# Designing a minibinder against Immunity protein 8

The target is Immunity protein 8 from Neisseriaceae, or possibly one domain of it.

Target sequence: MAKAIEIISPNEIYSDLIFKDPVPPHTIEYKMINLELKAINLYDCAFEDFVPEIKDNFCVGIDLDIGTDDSDAADIFSVRICSPKWILHNCFQNQRVKWGAGMMIMNEFNHSVIKSEIEKILKECSKETWEKSLTYLLRFFSWEFEDYQC

Starting binder sequence: VRLVLVRFVFTEEQRRQERVRFYFVLEGRPFRAELIGAKEDVSVPLDLDNPVVEEEQLVGDRLVPIRIRPIHGP

In silico complex, binder last:
Amino acid sequence: MAKAIEIISPNEIYSDLIFKDPVPPHTIEYKMINLELKAINLYDCAFEDFVPEIKDNFCVGIDLDIGTDDSDAADIFSVRICSPKWILHNCFQNQRVKWGAGMMIMNEFNHSVIKSEIEKILKECSKETWEKSLTYLLRFFSWEFEDYQC
Amino acid sequence: VRLVLVRFVFTEEQRRQERVRFYFVLEGRPFRAELIGAKEDVSVPLDLDNPVVEEEQLVGDRLVPIRIRPIHGP
Repeated sequence: MAKAIEIISPNEIYSDLIFKDPVPPHTIEYKMINLELKAINLYDCAFEDFVPEIKDNFCVGIDLDIGTDDSDAADIFSVRICSPKWILHNCFQNQRVKWGAGMMIMNEFNHSVIKSEIEKILKECSKETWEKSLTYLLRFFSWEFEDYQC
Repeated sequence: VRLVLVRFVFTEEQRRQERVRFYFVLEGRPFRAELIGAKEDVSVPLDLDNPVVEEEQLVGDRLVPIRIRPIHGP
């Protein structure tokens, strides 16, 4: 029979939550981890089913489950996919300058192009450890724990 | 197959939020659950030997997307 566990709040962290220390400071082998895209998620539909109302005028936020190829674990990273026409019409009403952080800009929405570009970025961000890879991922994506302080 | 029934209990404030994330540890392994549009407590069976859940449950009169998986964490 299944055990039942009550989880009441994000603020209730069990006392036995343990994160291990960083990798010991001994000789590091130059072995790269392999970042892997586990899923692309939208707020209220499957990514494969999403079609913007206008093919070259859109801005949609997506969540990415990114982990390594040797585990089911993945953290959520986020990015907005925006077309230049949308940016022109929506980002300069109250400002003269828009910094493009957290944006993937593409003229026409295309599922396979988006997936391919993300996978290319993941390959470029794959480094010796998760922690090092994370610092590169943060150049492109917002991370679900970016405001967390240990 | 090692099933655990995980029950998510919402505070009054969480009931007003559309997307709620819960962070928890099972057998020393951290997890995140994400539930969208839930206004009532939700129970989800979790197989600790295959602990990725992507499903929708009917909770009251709402179809609630539920995603659970292990995380690397901070």

Every structure and binding outcome here is a computed prediction, with no measurement behind it.

## The binder's strands

If Arg7Val and Pro30Ile are introduced into the starting binder, the predicted verdict for binding is impairment. Binder Arg7, in strand 1, forms a salt bridge with target Glu6 and backbone hydrogen bonds with target Ile5 and Ile7. Valine keeps no lasting contact there, and position 30 has none with either side chain. The lost arginine is the likelier cause, though the pair does not isolate it. Neither mutation is kept.

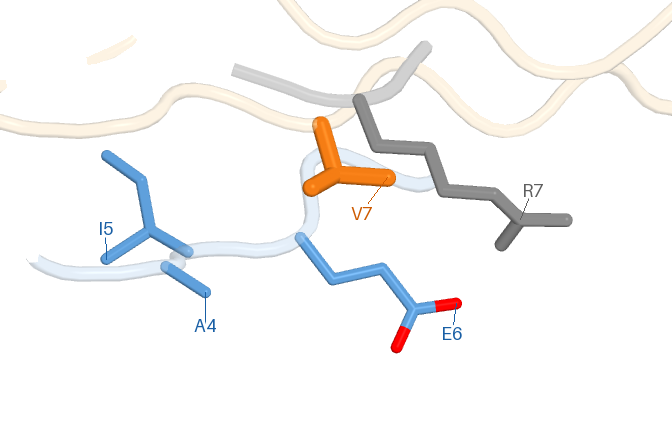
Arg7Val beside target Ala4, Ile5 and Glu6, with the old side chain in gray, the new one in orange and target residues in blue. These views use one predicted model apiece and draw its polar contacts as dashes; some don't hold up in repeat predictions, and the text doesn't count them.

Upon Pro65Arg, the complex is predicted to form more readily. Binder Pro65, in strand 6, makes no persistent contact, whereas arginine hydrogen-bonds to the backbone of target Tyr43. A long hydrogen-bond donor probably suits this spot because it can reach across the gap. This candidate becomes the best design so far.

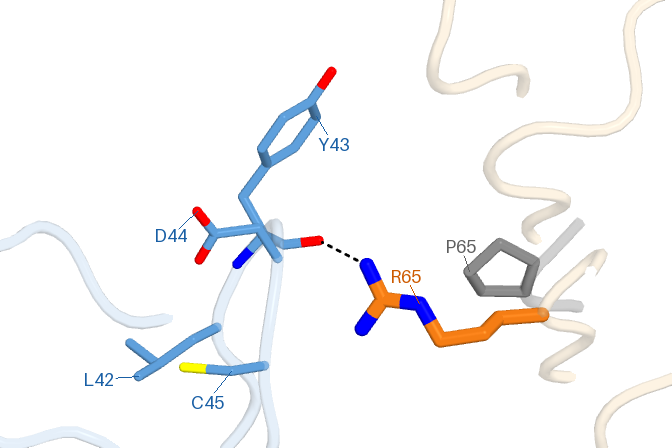
Pro65Arg near target Leu42, Tyr43, Asp44 and Cys45.

## Around the binder's C-terminal tail

With His72Asn and Pro74Trp, predicted binding comes out weaker than for the best design so far. Binder Asn72 keeps the backbone hydrogen bond to target Asp75 and the contact with target Trp130, but leaves target Ala73. Binder Pro74 rests against target Phe145 and Tyr148, while tryptophan meets only Phe145. The compact proline may fit these aromatic rings better, but either mutation could be responsible. Both are dropped.

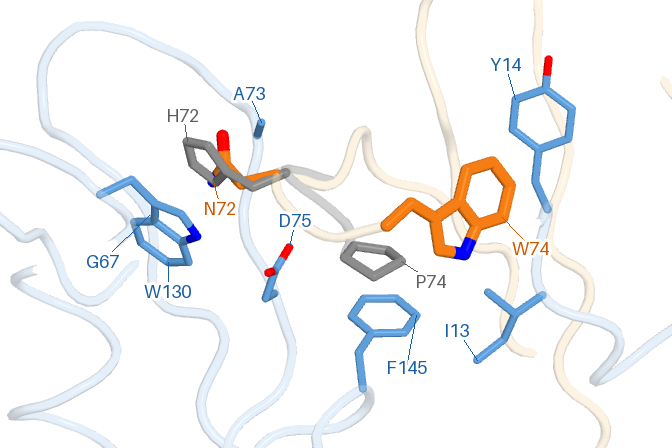
His72Asn and Pro74Trp among target Ala73, Asp75, Trp130 and Phe145.

Carrying Leu5Val and Ile71Val, the modelled complex appears about as stable as the best design so far. Binder Val5 preserves the backbone pairing with target Lys3 and Ile5 and the contact with target Ala4. Binder Val71 still touches target Phe145. Slightly smaller branched side chains seem adequate at both sites, but neither is adopted.

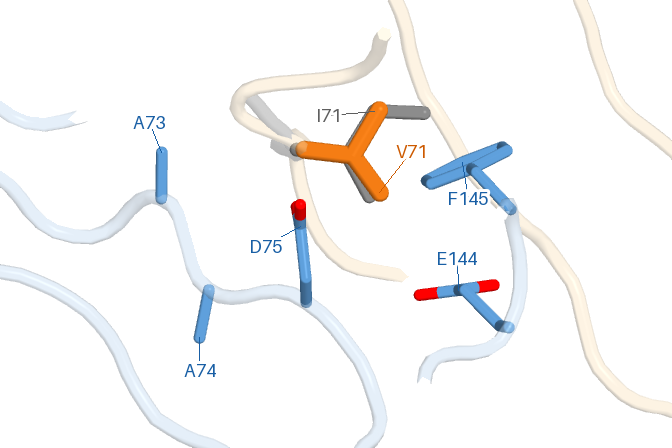
Ile71Val near target Ala74, Glu144 and Phe145.

If Pro70Asn is introduced, the forecast is a large impairment of binding. Binder Pro70 lies against target Asp72 and Ala73 and makes a backbone hydrogen bond with target Ala74. Asparagine retains the last two contacts, but both it and binder Val52 lose touch with Asp72. Proline's ring restricts the backbone, so its value may lie in holding the end of strand 6 in shape. It stays.

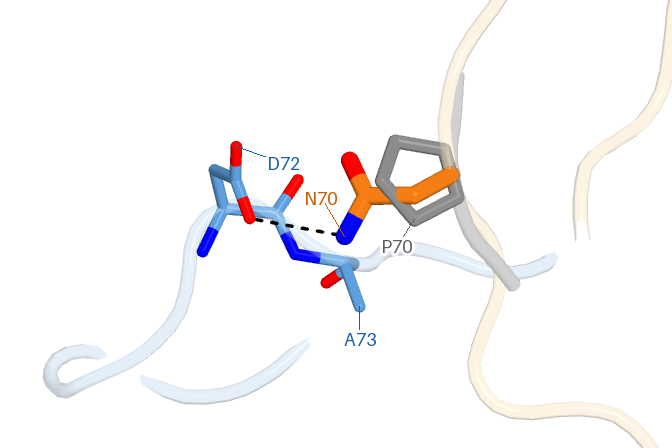
Pro70Asn beside target Asp72 and Ala73.

Upon Tyr23His and Gly73Ala, the complex is predicted to form far less readily. Binder Tyr23 hydrogen-bonds to target Glu144 and leans on target Phe145, while the backbone of binder Gly73 bonds to target Asp75. The candidate cannot be placed reliably on the target, so its new contacts are unknown. Histidine's shorter reach or a loss of glycine's flexibility could each matter. Neither mutation is kept.

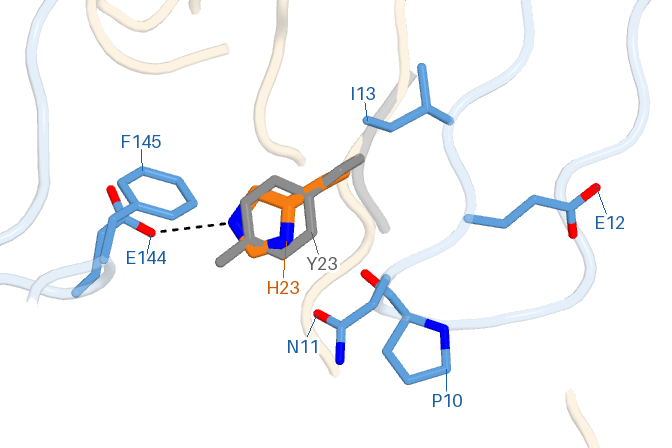
Tyr23His near target Pro10, Ile13, Glu144 and Phe145.

## Strand 1 and the faces toward target Asp63 and Trp130

With Val4Phe and Arg21Leu, computed binding comes out about equal to the best design so far. Binder Phe4 touches target Lys3, as valine does. Binder Leu21 gives up a salt bridge with target Asp63 and only grazes target Pro10. That bridge may be dispensable because binder Arg19 also pairs with Asp63, unless the phenylalanine is masking a loss. The pair is not adopted.

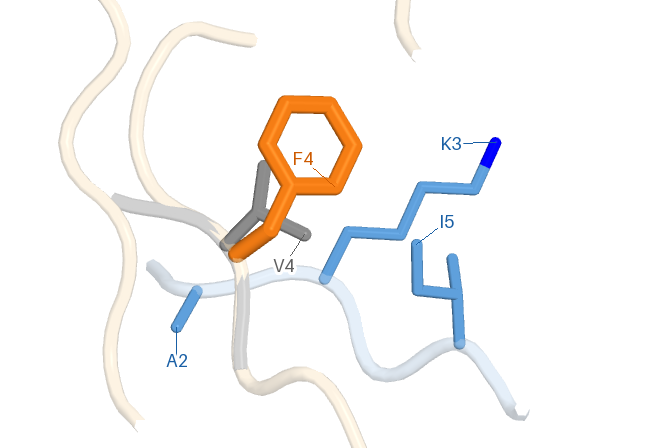
Val4Phe beside target Ala2, Lys3 and Ile5.

Carrying Leu5Met and Arg67Trp, the modelled complex appears less stable than the best design so far. Binder position 5 loses its hold on target Lys3, Ala4 and Ile5, and position 67 leaves target Asn41. Binder Arg19 and Arg21 also abandon target Asp63 for other partners. This suggests a shifted interface that cannot be traced to one mutation. Both are discarded.

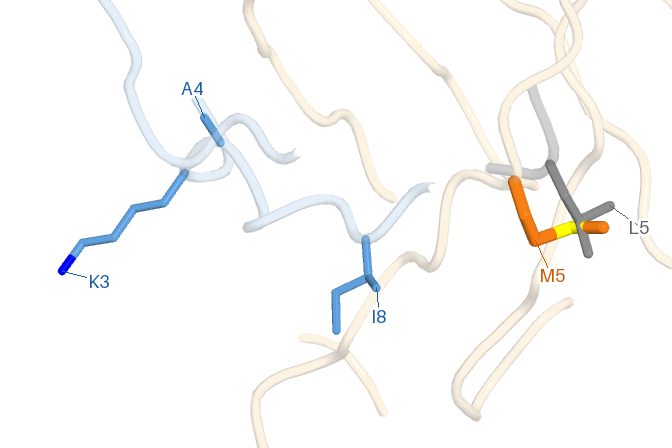
Leu5Met near target Lys3, Ala4 and Ile8.

If Ile36Thr and His72Arg are introduced, the predicted verdict is improved binding. Binder position 36 only brushes target Tyr43, before and after. Binder Arg72 keeps the backbone bond to target Asp75 and the contact with target Trp130, while leaving target Ala73, just as asparagine does. These local contacts do not explain the gain.

Farther away, binder Arg67 acquires a salt bridge with target Asp65, and binder Arg65 trades its Tyr43 bond for contact with target Cys45. Added positive charge may suit this acidic surface, though neither mutation can claim the credit alone. Both are carried forward.

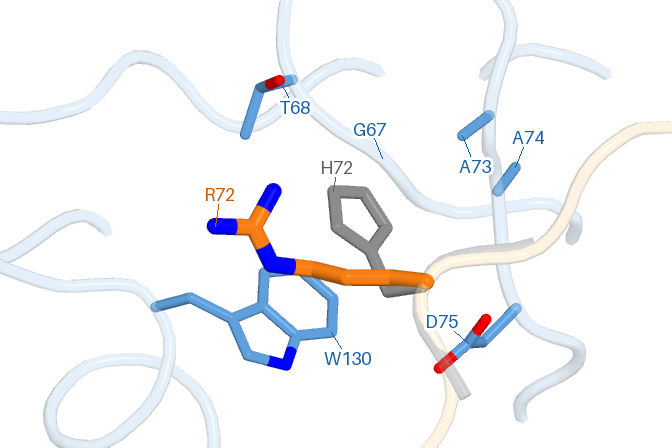
His72Arg near target Ala73, Asp75 and Trp130.

Upon Val9Arg and Glu27Asp, the complex is predicted to form about as readily as the best design so far. Binder Arg9 keeps the backbone bond with target Ile7 and adds a salt bridge with target Glu6, but loses valine's contact with target Ile8. The gain and loss may cancel. Binder position 27 stays clear of the target, and the candidate is set aside.

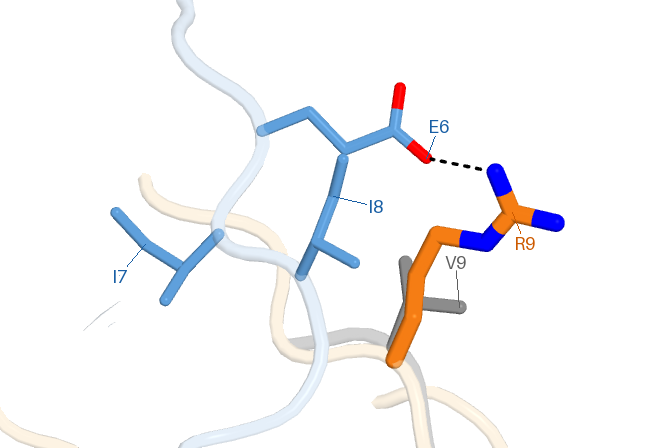
Val9Arg beside target Glu6, Ile7 and Ile8.

With Arg19Glu and Gly28Ser, predicted binding comes out weaker than for the best design so far. Binder Glu19 still touches target Tyr43 but cannot reproduce arginine's salt bridge with target Asp63. Position 28 has no lasting contact in either form. Reversing the charge near an aspartate is the more plausible cause, and neither mutation is retained.

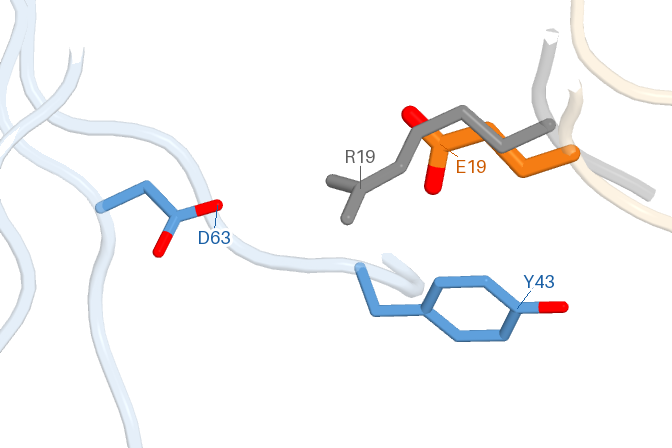
Arg19Glu beside target Tyr43 and Asp63.

## Target Ala74 and the acidic surface

Carrying Arg69Trp, the modelled complex appears far less stable than the best design so far. Binder Arg69 lies along target Lys38 and Ala74, forms a salt bridge with target Asp65 and hydrogen-bonds to the backbone of target Asp72. Tryptophan preserves the packing but neither polar interaction. Since this mutation stands alone, it suggests that bulk cannot replace arginine's charged, hydrogen-bonding tip. Arg69 stays.

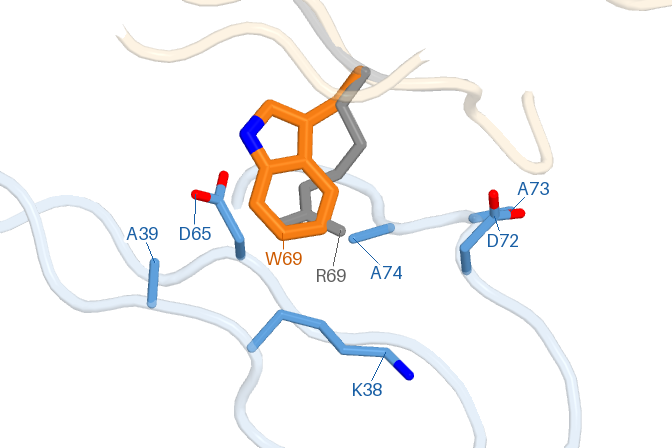
Arg69Trp among target Lys38, Asp65, Asp72 and Ala74.

If Val25Leu and Arg32His are introduced, the prediction is sharply impaired binding. Binder Leu25 loses valine's contact with target Leu17. Binder Arg32, in strand 3, touches target Ile76, bonds to the backbone of target Ala74 and pairs with target Glu144. Histidine, shorter and mostly uncharged, keeps only Ile76. Both losses may contribute, and the pair is dropped.

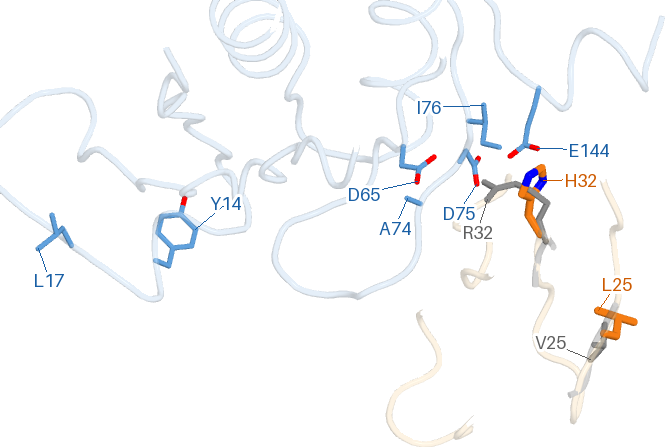
Arg32His and Val25Leu near target Leu17, Ala74, Ile76 and Glu144.

Upon Arg69Trp with Ile71Tyr, the complex is predicted to form far less readily. This time binder Trp69 holds no consistent contact, while binder Tyr71 meets target Phe145 as isoleucine does. Arg69Trp alone already carries a large predicted penalty, so tyrosine evidently fails to rescue it, and its own effect is unclear. Neither is kept.

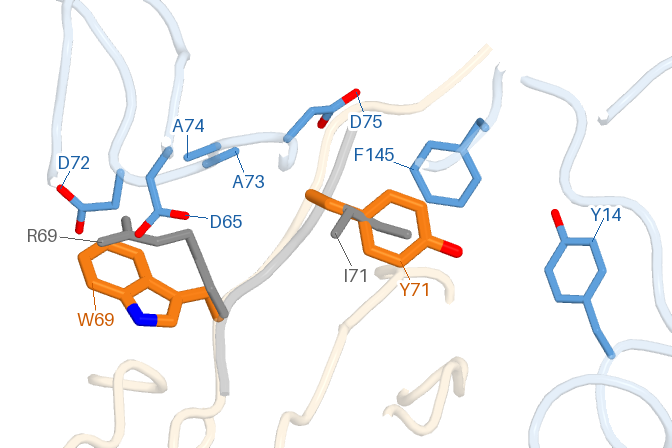
Arg69Trp and Ile71Tyr near target Asp65, Asp72, Ala74 and Phe145.

With Glu18Arg and Glu27Asp, predicted binding comes out stronger than for the best design so far. Binder Arg18, in a loop, keeps the contact with target Tyr43 and adds a salt bridge with target Asp44. Binder Arg65 also gains a hydrogen bond to target Asn41. Binder Asp27 again makes no lasting contact, so replacing a negative charge with a positive one beside Asp44 is the likely benefit, although it is not tested alone. Both mutations are carried forward.

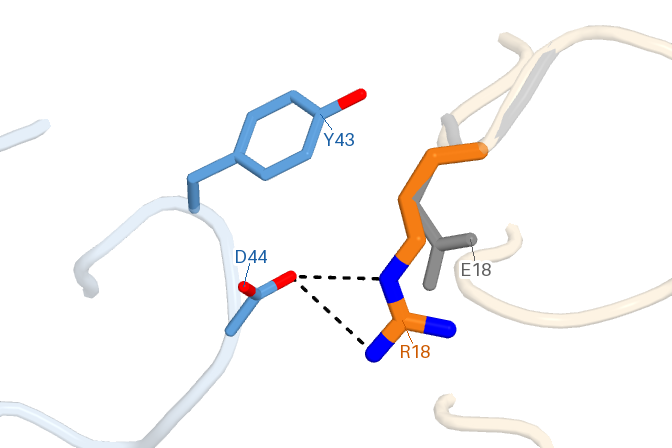
Glu18Arg beside target Tyr43 and Asp44, with the old binder superimposed on the new pose.

## The target's Asp72 loop and N-terminal segment

Carrying Val52Leu, the modelled complex appears less stable than the best design so far. Either side chain at this binder loop position touches target Asp72, so the local contact offers no explanation. Binder Arg65 exchanges target Asn41 and Cys45 for the Tyr43 backbone, hinting that the larger residue shifts the binder. Valine stays.

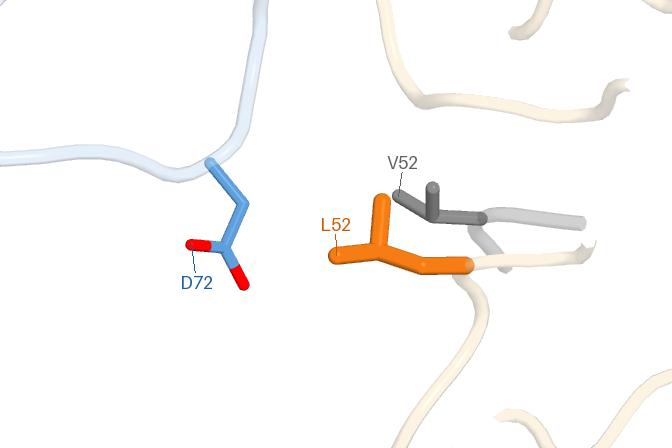
Val52Leu beside target Asp72.

If Arg32Leu and Gly73Ser are introduced, the expected result is severely impaired binding. Binder Leu32, like histidine, retains target Ile76 but loses target Ala74 and Glu144. Binder Ser73 adds hydrogen bonds to target Asp75 and Trp130, yet binder Pro74 leaves target Tyr148 and binder Arg29 loses a salt bridge with target Asp72. New hydrogen bonds evidently do not guarantee a better complex. The blame cannot be divided, and both mutations are discarded.

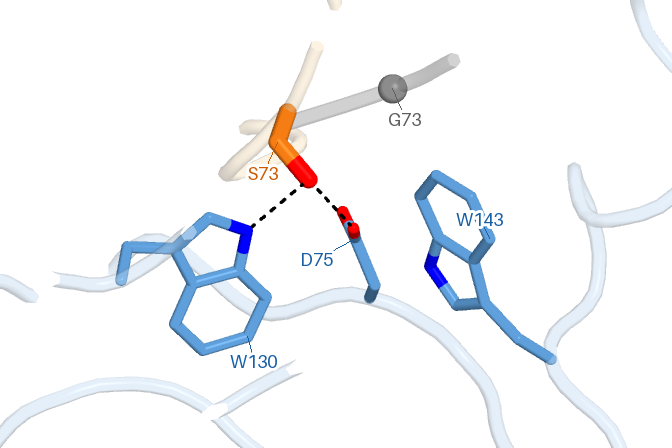
Gly73Ser near target Asp75, Trp130 and Trp143, with the old binder overlaid on the new pose.

Upon Phe24Tyr, the complex is predicted to form less readily. Binder Phe24, in strand 2, skims target Ile5, whereas tyrosine rests against target Ile7. The contacts do not explain the decline, though a hydroxyl may be poorly accommodated among nonpolar side chains. Phenylalanine stays.

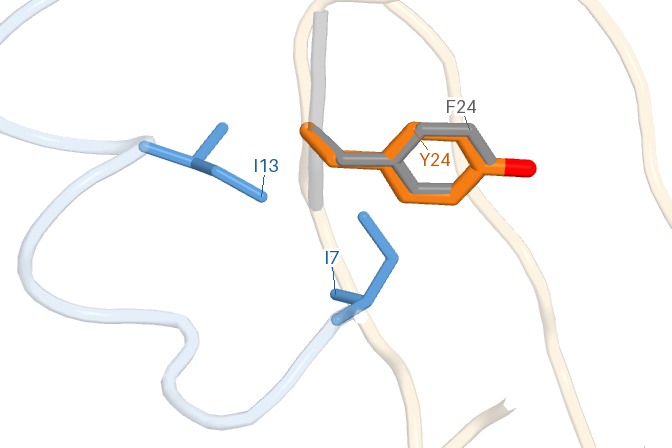
Phe24Tyr near target Ile7 and Ile13, with the old binder superimposed on the new pose.

With Glu34Lys and Arg69Met, predicted binding comes out far weaker than for the best design so far. Binder Lys34 turns a like-charge encounter with target Asp63 into a salt bridge. Binder Met69, however, keeps only target Ala74, losing Lys38, Asp65 and Asp72. As with tryptophan, the missing polar tip probably dominates, hiding any benefit from lysine. The pair is not kept.

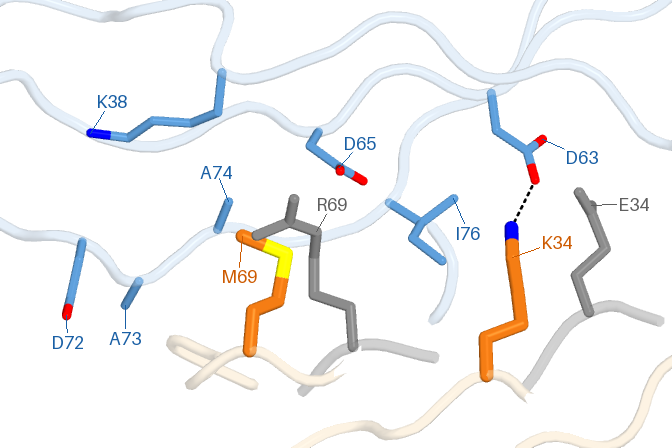
Arg69Met and Glu34Lys among target Lys38, Asp63, Asp65, Asp72 and Ala74.

## The whole interface

The best design overall carries Glu18Arg, Glu27Asp, Ile36Thr, Pro65Arg and His72Arg. Its interface is modelled with confidence, and it is predicted to bind far better than the starting binder.

Final binder sequence: VRLVLVRFVFTEEQRRQRRVRFYFVLDGRPFRAELTGAKEDVSVPLDLDNPVVEEEQLVGDRLVRIRIRPIRGP

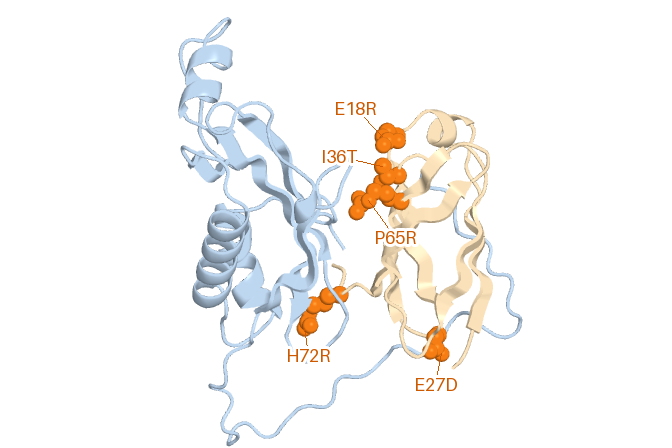
The final complex, with the target in pale blue, the binder in pale orange and side chains that differ from the start as orange spheres.

## What this target wants from a binder

The predictions favor long, positively charged side chains facing the target's acidic residues and exposed backbone. The clearest cases are binder Arg69, which links target Asp65 and Asp72, and binder Arg65, near target Asn41 and Cys45. Paired mutations also support binder Arg32 at target Glu144, Arg18 at Asp44, Arg19 at Asp63 and Arg7 at Glu6, with less certainty for Arg67 and Arg72. Not every salt bridge appears to count, since removing one at binder position 21 or adding one at position 9 leaves those candidates about level.

They also favor a precisely shaped binder tail: Pro70, a branched nonpolar residue at 71 and, on evidence from pairs, Gly73 and Pro74. This stretch follows target Asp72 to Asp75 and meets the rings of target Trp130, Phe145 and Tyr148, with binder Tyr23 also against Phe145.

The predictions argue against uncharged replacements for binder Arg69 or Arg32, an acid at position 19, loss of Pro70, and even the small enlargements Val52Leu and Phe24Tyr. Binder Glu34 and Glu54 still sit near like charges on target Asp63 and Asp65, and whether changing either alone would help remains untested.